# Mutational analysis of a nanobody designed against a DUF2384 protein

Target, a DUF2384 domain-containing protein from Alcaligenaceae: MTESQRVSSIKAGLQTIWADAIKNAFEVSSPNMLVLMNLSSSTLERRRKSAQPLDLVASERLDRIASVALMAEGVFEDQEAAARWMSSSNVALGGDAPVMLCETELGARQVRRVLNALEWGGVV

Starting nanobody (VHH): QVQLVETGGGLVQPGGSLRLSCTASGFTSLIYVYTWYRQAPGKQRELVAVISYNNKDTNYTDSVRGRFTISRDNTKNMVYLQMNSLKPEDTAVYYCNVQGQDSWGQGTQVTVSS

Predicted starting complex, target first:
């Protein structure tokens, strides 16, 4: 997905079901998923019930998590291995799960750096 | 990049049924969400239905809830839209897509008229 396509999708608003897909793939608790989106449970449920897209902030946060997750799937070339890696405590990341570090852009940048290191070393 | 091809459209009388198919090819992901959109002449493209990769989560726009069913066959990379109790206002070109991709196929025409 190009950067232009990502910007267009974020401005249009992402569907709440994408948050559910991420939550299920990486076994994120409901409270933690709300933290990742910076969203109240009542707002999320209201938008889900009416099939309304998320607001710009929540959409940008989901896109960031999704972008890192897709990178991980590419690096591992194994969807389940990438999911386990994204959801598991990681010593190289200070003991945090990569998916939870994606709450911030700086955390996501750290995750991408580790993924780049794995890809560079694994492409022998 | 996922490539999507829609089939199954046609002309049908009010109250009739159609099943649309979407063949997805290319890279797949556990976090993909598959969508059906439709666009009537002179109108903006609107969401119809969504389904998660693992088939656990679905949602529908209110105008089709209870009449349309989205489903997915993981083994064949197929997404389906079963449309029942069709109405003239369902007439549109139907598109399938992956959430977050602004890449659209040609769509499939559904026409509901007497």
């Amino acid at each position: 997905m190009t950067e232009s396509q990502r910007v267009s999708s974020i401005k249009a608003g992402l569907q709440t079901i994408w948050a559910d897909a991420i939550k299920n793939a990486f076994e994120v608790s409901s409270p933690n998923m709300l933290v990742l989106m910076n969203l109240s449970s009542s707002t999320l449920e209201r938008r889900r019930k009416s099939a309304q897209p998320l607001d710009l902030v929540a959409s940008e946060r989901l896109d960031r998590i999704a972008s890192v997750a897709l990178m991980a799937e590419g690096v591992f070339e194994d969807q389940e291995a990438a999911a386990r890696w994204m959801s598991s405590s990681n010593v190289a990341l200070g003991g945090d799960a990569p998916v939870m570090l994606c709450e911030t852009e700086l955390g996501a940048r750290q995750v991408r750096r580790v993924l780049n290191a794995l890809e560079w070393g694994g492409v022998v | 990049q996922v490539q999507l091809v829609e089939t199954g459209g046609g002309l049908v009388q009010p109250g009739g049924s159609l099943r649309l198919s979407c063949t997805a090819s290319g890279f797949t992901s556990l976090i993909y969400v598959y969508t059906w959109y439709r666009q009537a002449p002179g109108k903006q493209r609107e969401l119809v239905a969504v389904i998660s990769y693992n088939n656990k989560d679905t949602n529908y726009t209110d105008s089709v809830r209870g009449r349309f069913t989205i489903s997915r066959d993981n083994t064949k990379n197929m997404v389906y839209l079963q449309m029942n109790s069709l109405k003239p206002e369902d007439t549109a070109v139907y598109y399938c897509n992956v959430q977050g991709q602004d890449s659209w196929g040609q769509g499939t025409q559904v026409t509901v008229s007497s």

The site was largely helical. Binder I31 packed against target I22, F26, A66 and L70, while binder V33, V50 and Q99 covered the region around target I17 and W18. The binder's CDR1 loop hydrogen-bonded to target E73 and Q79, and its CDR3 loop to target S8 and S9.

All structures and binding effects were computed rather than measured, so they may be mistaken. Numbering is sequential along each chain and follows no antibody scheme. Residues belong to the binder unless identified as the target's. The starting design served as the first lead.

## 1. S29->K + I31->Y + V50->I

S29 hydrogen-bonded to target E73, I31 occupied the hydrophobic patch around target F26, and V50 rested on target I17. Against the current lead, predicted binding was far weaker. No reliable binding pose emerged. Tyrosine may have been too large for the patch, although no mutation was isolated.

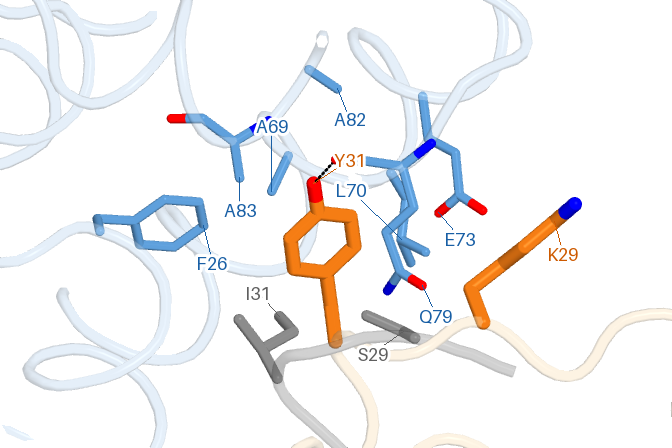
I31->Y and S29->K near target F26, L70 and E73, with old side chains in gray, new ones in orange and target residues in blue. The close-ups each come from a single predicted structure, whose polar contacts are dashed; some don't hold up in repeat predictions, and the text doesn't count them.

## 2. L30->E + D57->K + T58->W + Q99->Y

L30 contacted target E73 and Q79, and Q99 packed against target L14, Q15 and W18. In CDR2, D57 touched target I17, D20 and N24, while T58 grazed target I17. This candidate was predicted to be a much poorer binder than the current lead. It could not be placed with confidence, so any benefit from reversing the charge beside target D20 went unseen.

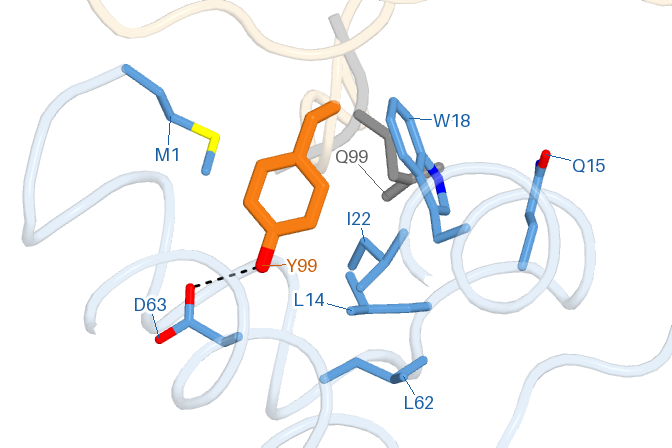
Q99->Y beside target L14, Q15 and W18.

## 3. S52->R

S52, in CDR2, made only glancing contact with target I17. The mutation made predicted binding far weaker. The complex had no dependable arrangement, suggesting that a long, charged side chain did not fit beside this hydrophobic residue.

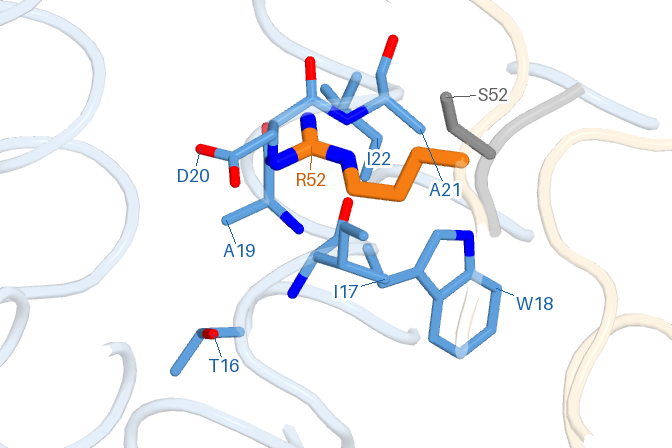
S52->R laid onto the earlier pose, near target I17, D20 and A21.

## 4. T28->I + L30->I + I31->L

In CDR1, T28 hydrogen-bonded to target Q79, L30 contacted target E73 and Q79, and I31 filled the hydrophobic patch. Relative to the current lead, computed binding was far weaker. The pose was unresolved. Hydrophobic character alone apparently did not suffice in this loop, but the responsible mutation could not be identified.

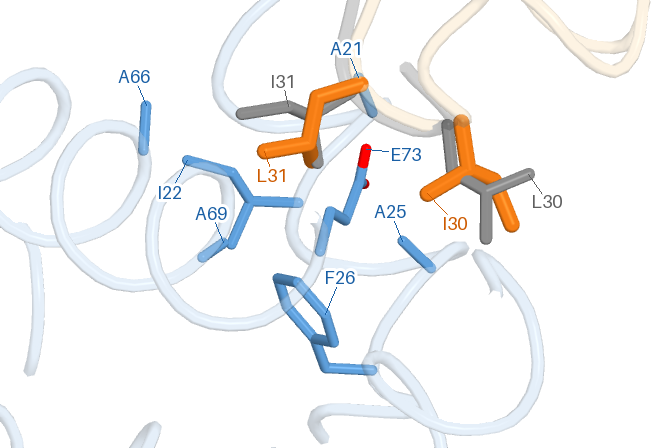
I31->L and L30->I near target I22, F26 and E73.

## 5. Y32->T + V33->P + S52->Y + Q99->R

Y32 and S52 lightly touched target L70 and I17, respectively. V33 lay against target I17 and W18, and Q99 against target L14, Q15 and W18. The result was expected to be a much poorer binder than the current lead. No convincing complex formed in the prediction. Proline may have distorted CDR1, or tyrosine may have crowded position 52.

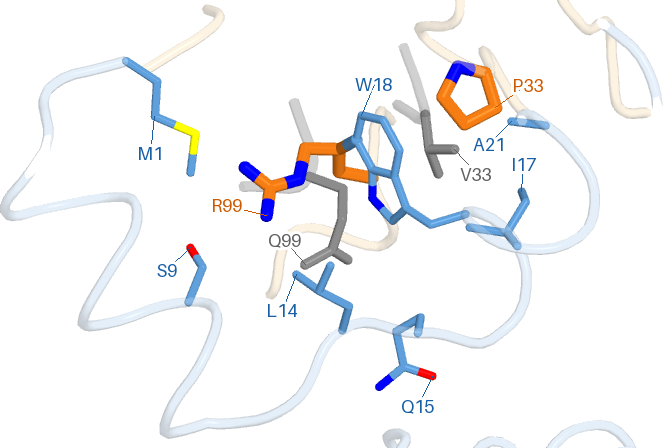
Q99->R and V33->P near target Q15, I17 and W18.

## 6. Q99->E

Q99, in CDR3, packed against target L14, Q15 and W18. The mutation made modelled binding weaker. E99 retained only target W18. S52 gained packing against target I17, but I31 lost its contact with target I22 and its backbone hydrogen bond to target W18. Glutamate and glutamine are similar in shape, so the cost probably came from placing a charge against a largely nonpolar surface.

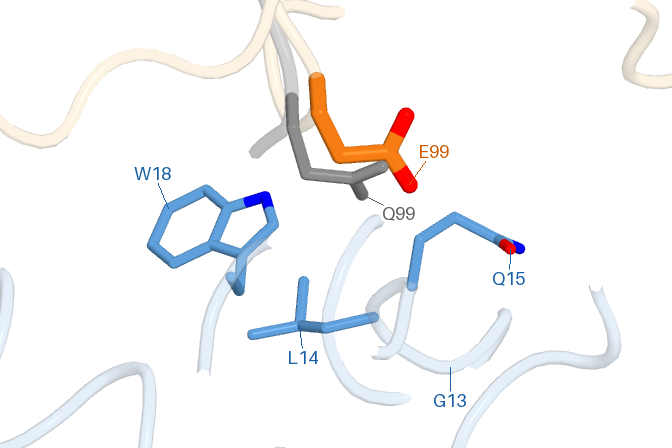
Q99->E beside target L14, Q15 and W18.

## 7. Y53->R

Y53, in CDR2, only brushed target Q79. Compared with the current lead, predicted binding was far weaker. The nanobody had no well-defined position on the target, an effect that the slight original contact did not explain.

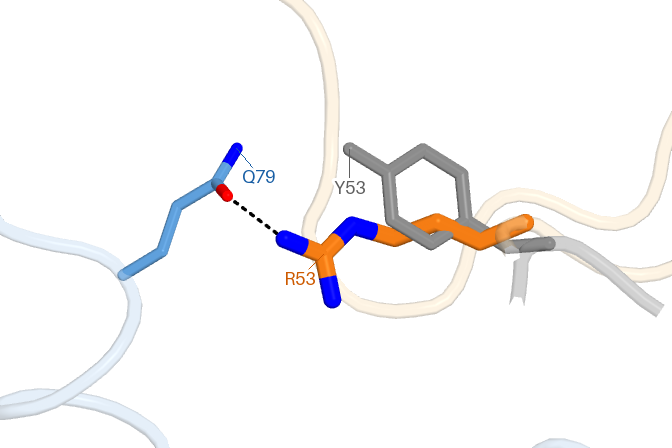
Y53->R beside target Q79.

## 8. G100->S

G100, in CDR3, formed a backbone hydrogen bond to target S9. With serine, the design was predicted to be a better binder than the current lead, and replaced it.

S100 packed against target W18 instead, and S52 settled against target I17. I31 lost its backbone hydrogen bond to target W18, and Q99 its contact with target L14. A small side chain may have helped by covering the tryptophan or by restraining a loop that glycine left flexible.

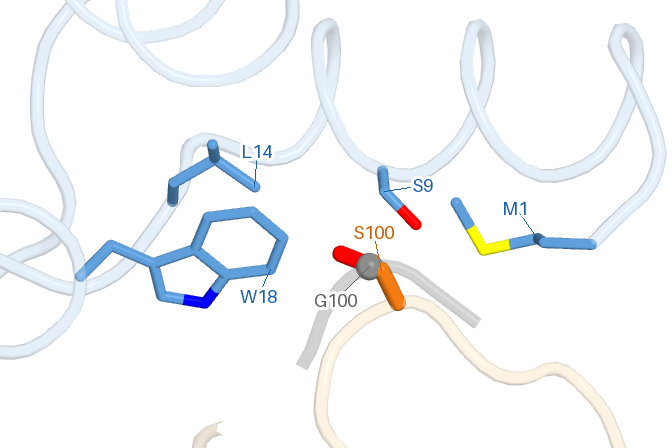
G100->S near target S9, L14 and W18.

## 9. S29->L

S29, in CDR1, hydrogen-bonded to target E73. The mutation made computed binding far weaker. No trustworthy pose was found. Leucine's side chain cannot donate a hydrogen bond, so the loss plausibly reflected a need for a small polar partner beside that carboxylate.

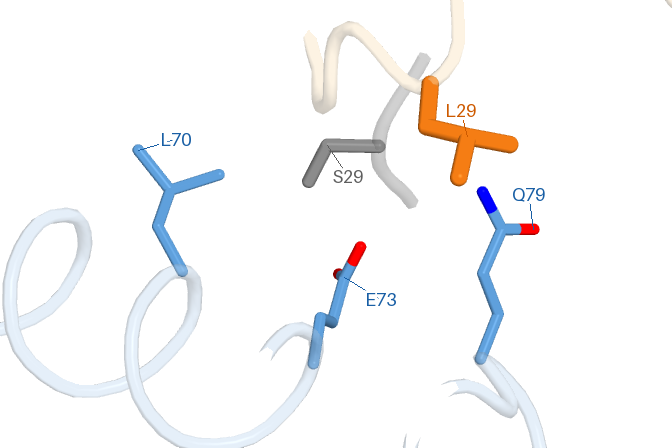
S29->L laid onto the earlier pose, near target L70, E73 and Q79.

## 10. L30->T + Y53->S + S100->A

In the current lead, L30 contacted target E73 and Q79, Y53 now hydrogen-bonded to target Q79, and S100 rested on target W18. Against that lead, modelled binding was far weaker.

T30 added a hydrogen bond to target E73, but S53 had no stable contact and A100 only grazed target M1 and W18. T28 and S29 also lost their hydrogen bonds to target Q79 and E73, respectively. The new bond probably could not offset this wider loosening.

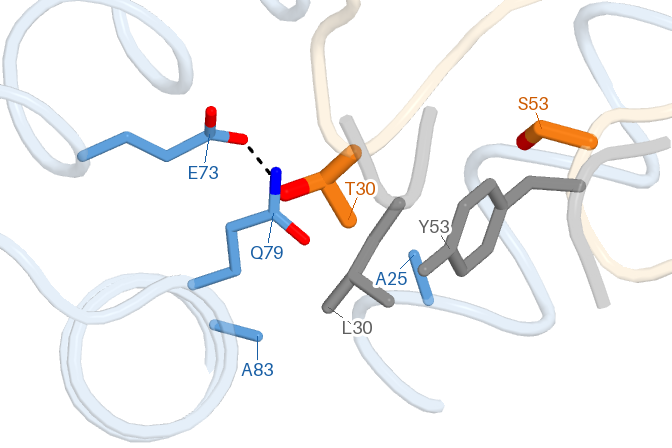
L30->T and Y53->S near target E73, Q79 and A83.

## 11. V33->Y + N54->L + S100->T

V33 packed against target I17 and W18, N54 in CDR2 skimmed target N24, and S100 touched target W18. The prediction indicated a much poorer binder than the current lead. Its placement was uncertain. An aromatic ring may have overfilled position 33, although the other mutations could have contributed.

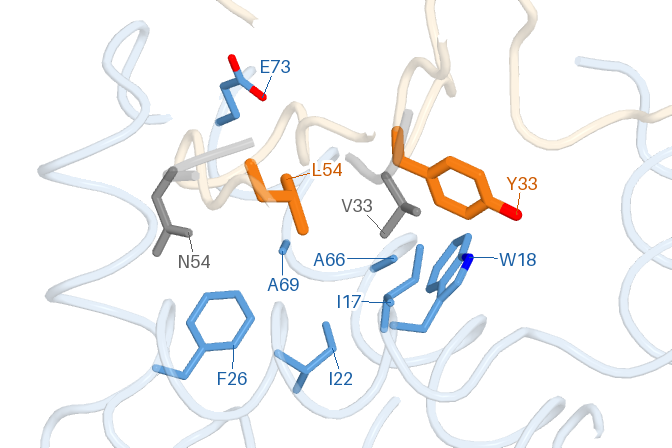
V33->Y and N54->L with target I17, W18, I22 and F26.

## 12. V33->I + N55->S + Q99->N

V33 lay against target I17 and W18, Q99 touched target W18, and N55 in CDR2 had no persistent contact. Together, the mutations made predicted binding stronger, and all three joined G100->S in the current lead.

I33 and N99 kept the same partners, and S55 still made no lasting contact. Framework L47 regained packing against target Q15, while I31 lost target I22. Isoleucine's extra carbon may have filled the hydrophobic surface more fully, but the gain could not be assigned to one mutation.

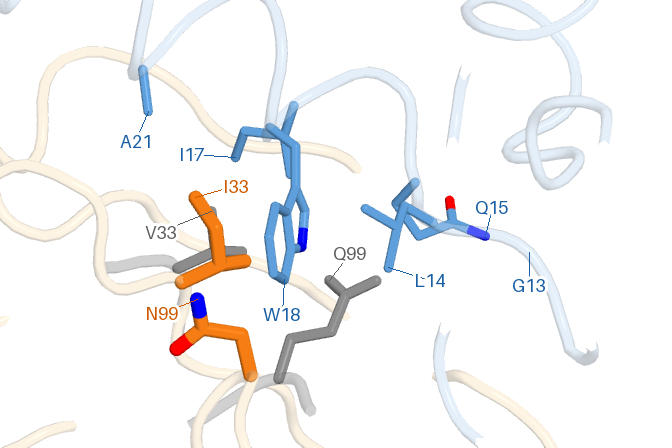
V33->I and Q99->N near target Q15, I17 and W18.

## 13. I33->V + Y53->S + N99->E + Q101->N

I33 covered target I17 and W18, Y53 hydrogen-bonded to target Q79, N99 touched target W18, and Q101 in CDR3 grazed target M1. Versus the current lead, expected binding was far weaker.

V33 and N101 kept similar contacts, E99 added a hydrogen bond to target W18, and I31 recovered target I22. S53 lost target Q79 and only brushed target A21. The missing tyrosine and the charge at position 99 were plausible causes, consistent with candidates 6, 7 and 10.

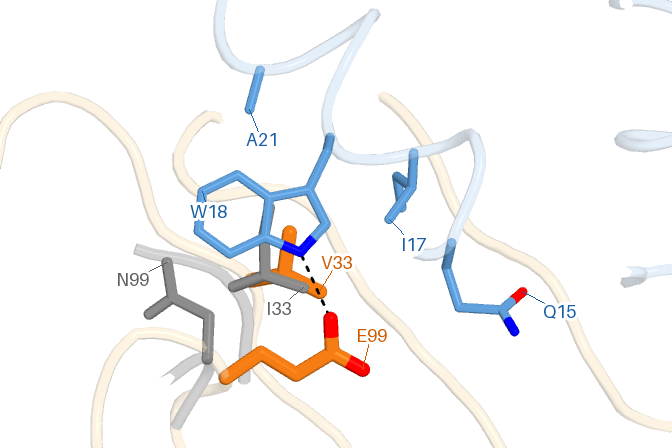
N99->E and I33->V near target Q15, I17 and W18.

## 14. D57->I + N99->F + S100->M + Q101->Y

D57 packed against target I17 and the like-charged target D20, and hydrogen-bonded to target N24. N99 touched target W18, while S100 and Q101 now barely reached target M1. This candidate was modelled as a much poorer binder than the current lead.

The pose shifted. M100 packed against target L14, W18, L62 and A66, and Y101 spread over the target's N-terminal region and hydrogen-bonded to target D63. F99 met target M1, and I57 packed only against target N24. L47, S52 and N59 lost their contacts with target Q15, I17 and R48, respectively. The bulkier CDR3 may have gained its contacts by displacing the rest of the interface.

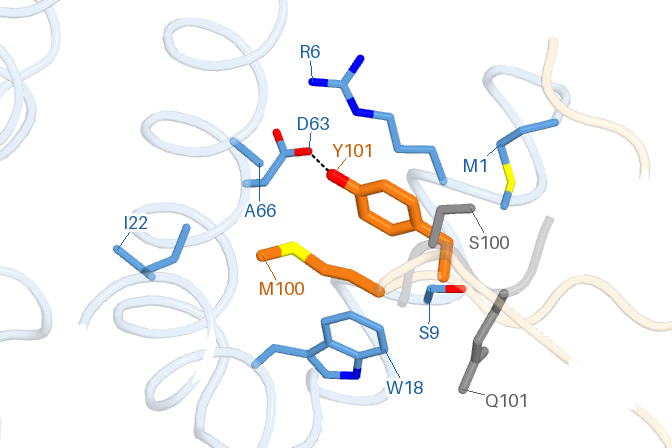
Q101->Y and S100->M near target M1, W18 and D63, with the old binder laid onto the new pose.

## 15. L30->I

L30 packed against target Q79 and formed a backbone hydrogen bond to target E73. The mutation made computed binding weaker. I30 kept both interactions and added packing against target F26, E73 and A83, but S52 lost its packing against target I17. The local contacts did not explain the decline, which may have reflected a cost to CDR2.

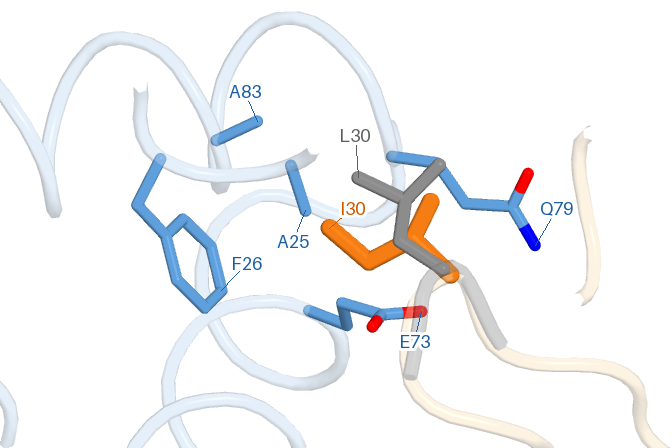
L30->I near target F26, E73, Q79 and A83.

## 16. I33->R

I33, in CDR1, sat against target I17 and W18. Relative to the current lead, predicted binding with arginine was far weaker. No credible pose remained, probably because this nonpolar surface could accommodate neither the length nor the charge of the new side chain.

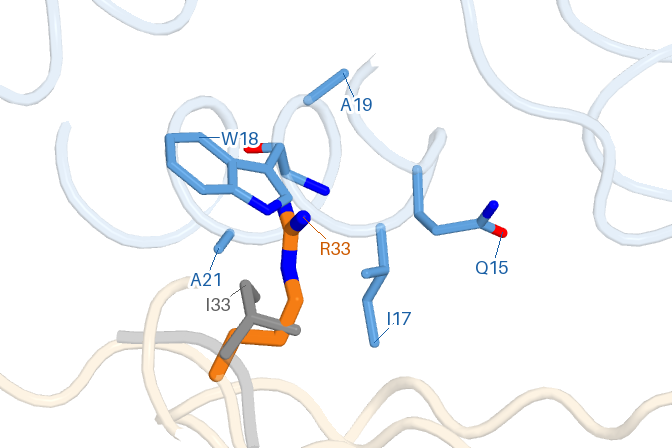
I33->R laid onto the earlier pose, near target I17, W18 and A21.

## 17. T28->S + L30->G + T58->Y + S100->T

T28 hydrogen-bonded to target Q79, and L30 contacted target E73 and Q79. T58 and S100 lightly touched target I17 and M1, respectively. The combination was expected to give a much poorer binder than the current lead.

The nanobody moved. S28 lost stable contact, G30 kept only its backbone bond, and Y58 stayed peripheral. T100 engaged target R6, W18 and D63, and Y32 reached target A25, A66 and E73, but I31 left target F26, A66 and L70. Glycine may have loosened CDR1 enough to unseat I31.

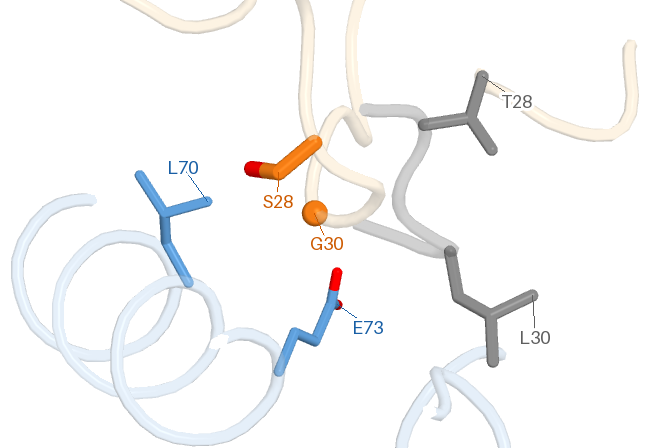
L30->G and T28->S near target L70 and E73, with the old binder laid onto the new pose.

## 18. L30->I + Y34->F + S52->A + D102->E

L30 contacted target E73 and Q79, and Y34 in CDR1 had no consistent target contact. S52 packed against target I17, and D102 in CDR3 against target Q5. These mutations made predicted binding stronger, and all four were retained.

I30 kept the backbone bond and packed against target F26, E73, Q79, A82 and A83. A52 and E102 kept their partners, and F34 stayed off the interface. I31 gained packing against target W18, A21 and I22 but lost target L70, and T28 lost its bonds to target Q79. Because L30->I alone had been unfavorable, the gain presumably depended on its companions. Alanine may have preserved the contact with target I17 that was lost in candidate 15, but it was not tested alone.

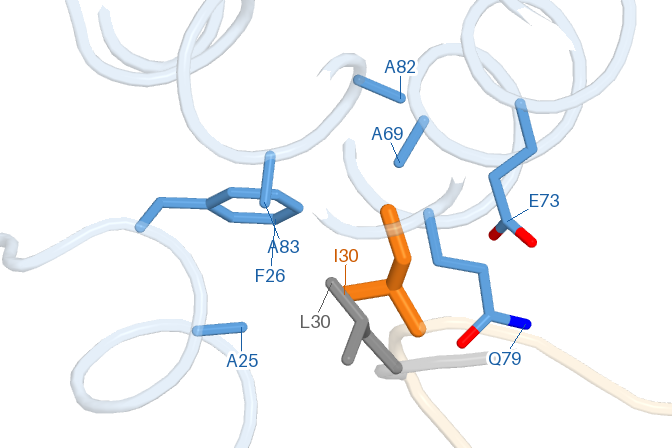
L30->I near target F26, E73, Q79, A82 and A83.

## Final design and predicted preferences

Candidate 18 was the best overall, with a confidently modelled interface and far stronger predicted binding than the start. It carried L30->I + V33->I + Y34->F + S52->A + N55->S + Q99->N + G100->S + D102->E.

Final nanobody: QVQLVETGGGLVQPGGSLRLSCTASGFTSIIYIFTWYRQAPGKQRELVAVIAYNSKDTNYTDSVRGRFTISRDNTKNMVYLQMNSLKPEDTAVYYCNVNSQESWGQGTQVTVSS

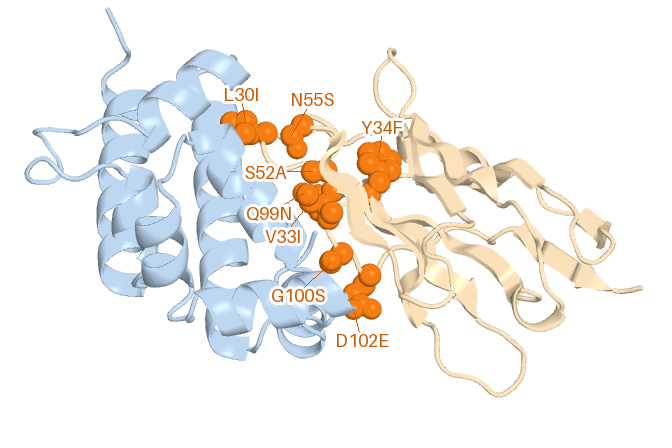
The final complex, with the target in pale blue, the binder in pale orange and side chains differing from the start as orange spheres.

The predictions favored an interface built on medium-sized aliphatic side chains in CDR1. I31 occupied the patch around target I22, F26 and A66, and I33 covered target I17 and W18, with V50 alongside. Position 30 suited leucine or, with accompanying mutations, isoleucine.

Around this core, the favored designs had serine at position 29 to bond with target E73, serine or alanine at 52 beside target I17, and tyrosine at 53. In CDR3, they had a neutral amide at 99 against target W18 and serine at 100. N59 and R65 hydrogen-bonded to the backbone of target R48 and K49, although neither was varied.

The predictions argued against arginine at 33, 52 or 53, leucine at 29 and glutamate at 99. They also disfavored combinations that gained CDR3 contacts while shifting the pose. Overall, they favored modest changes in side-chain size that kept the target's hydrophobic surface covered and the hydrogen bonds to target E73 intact.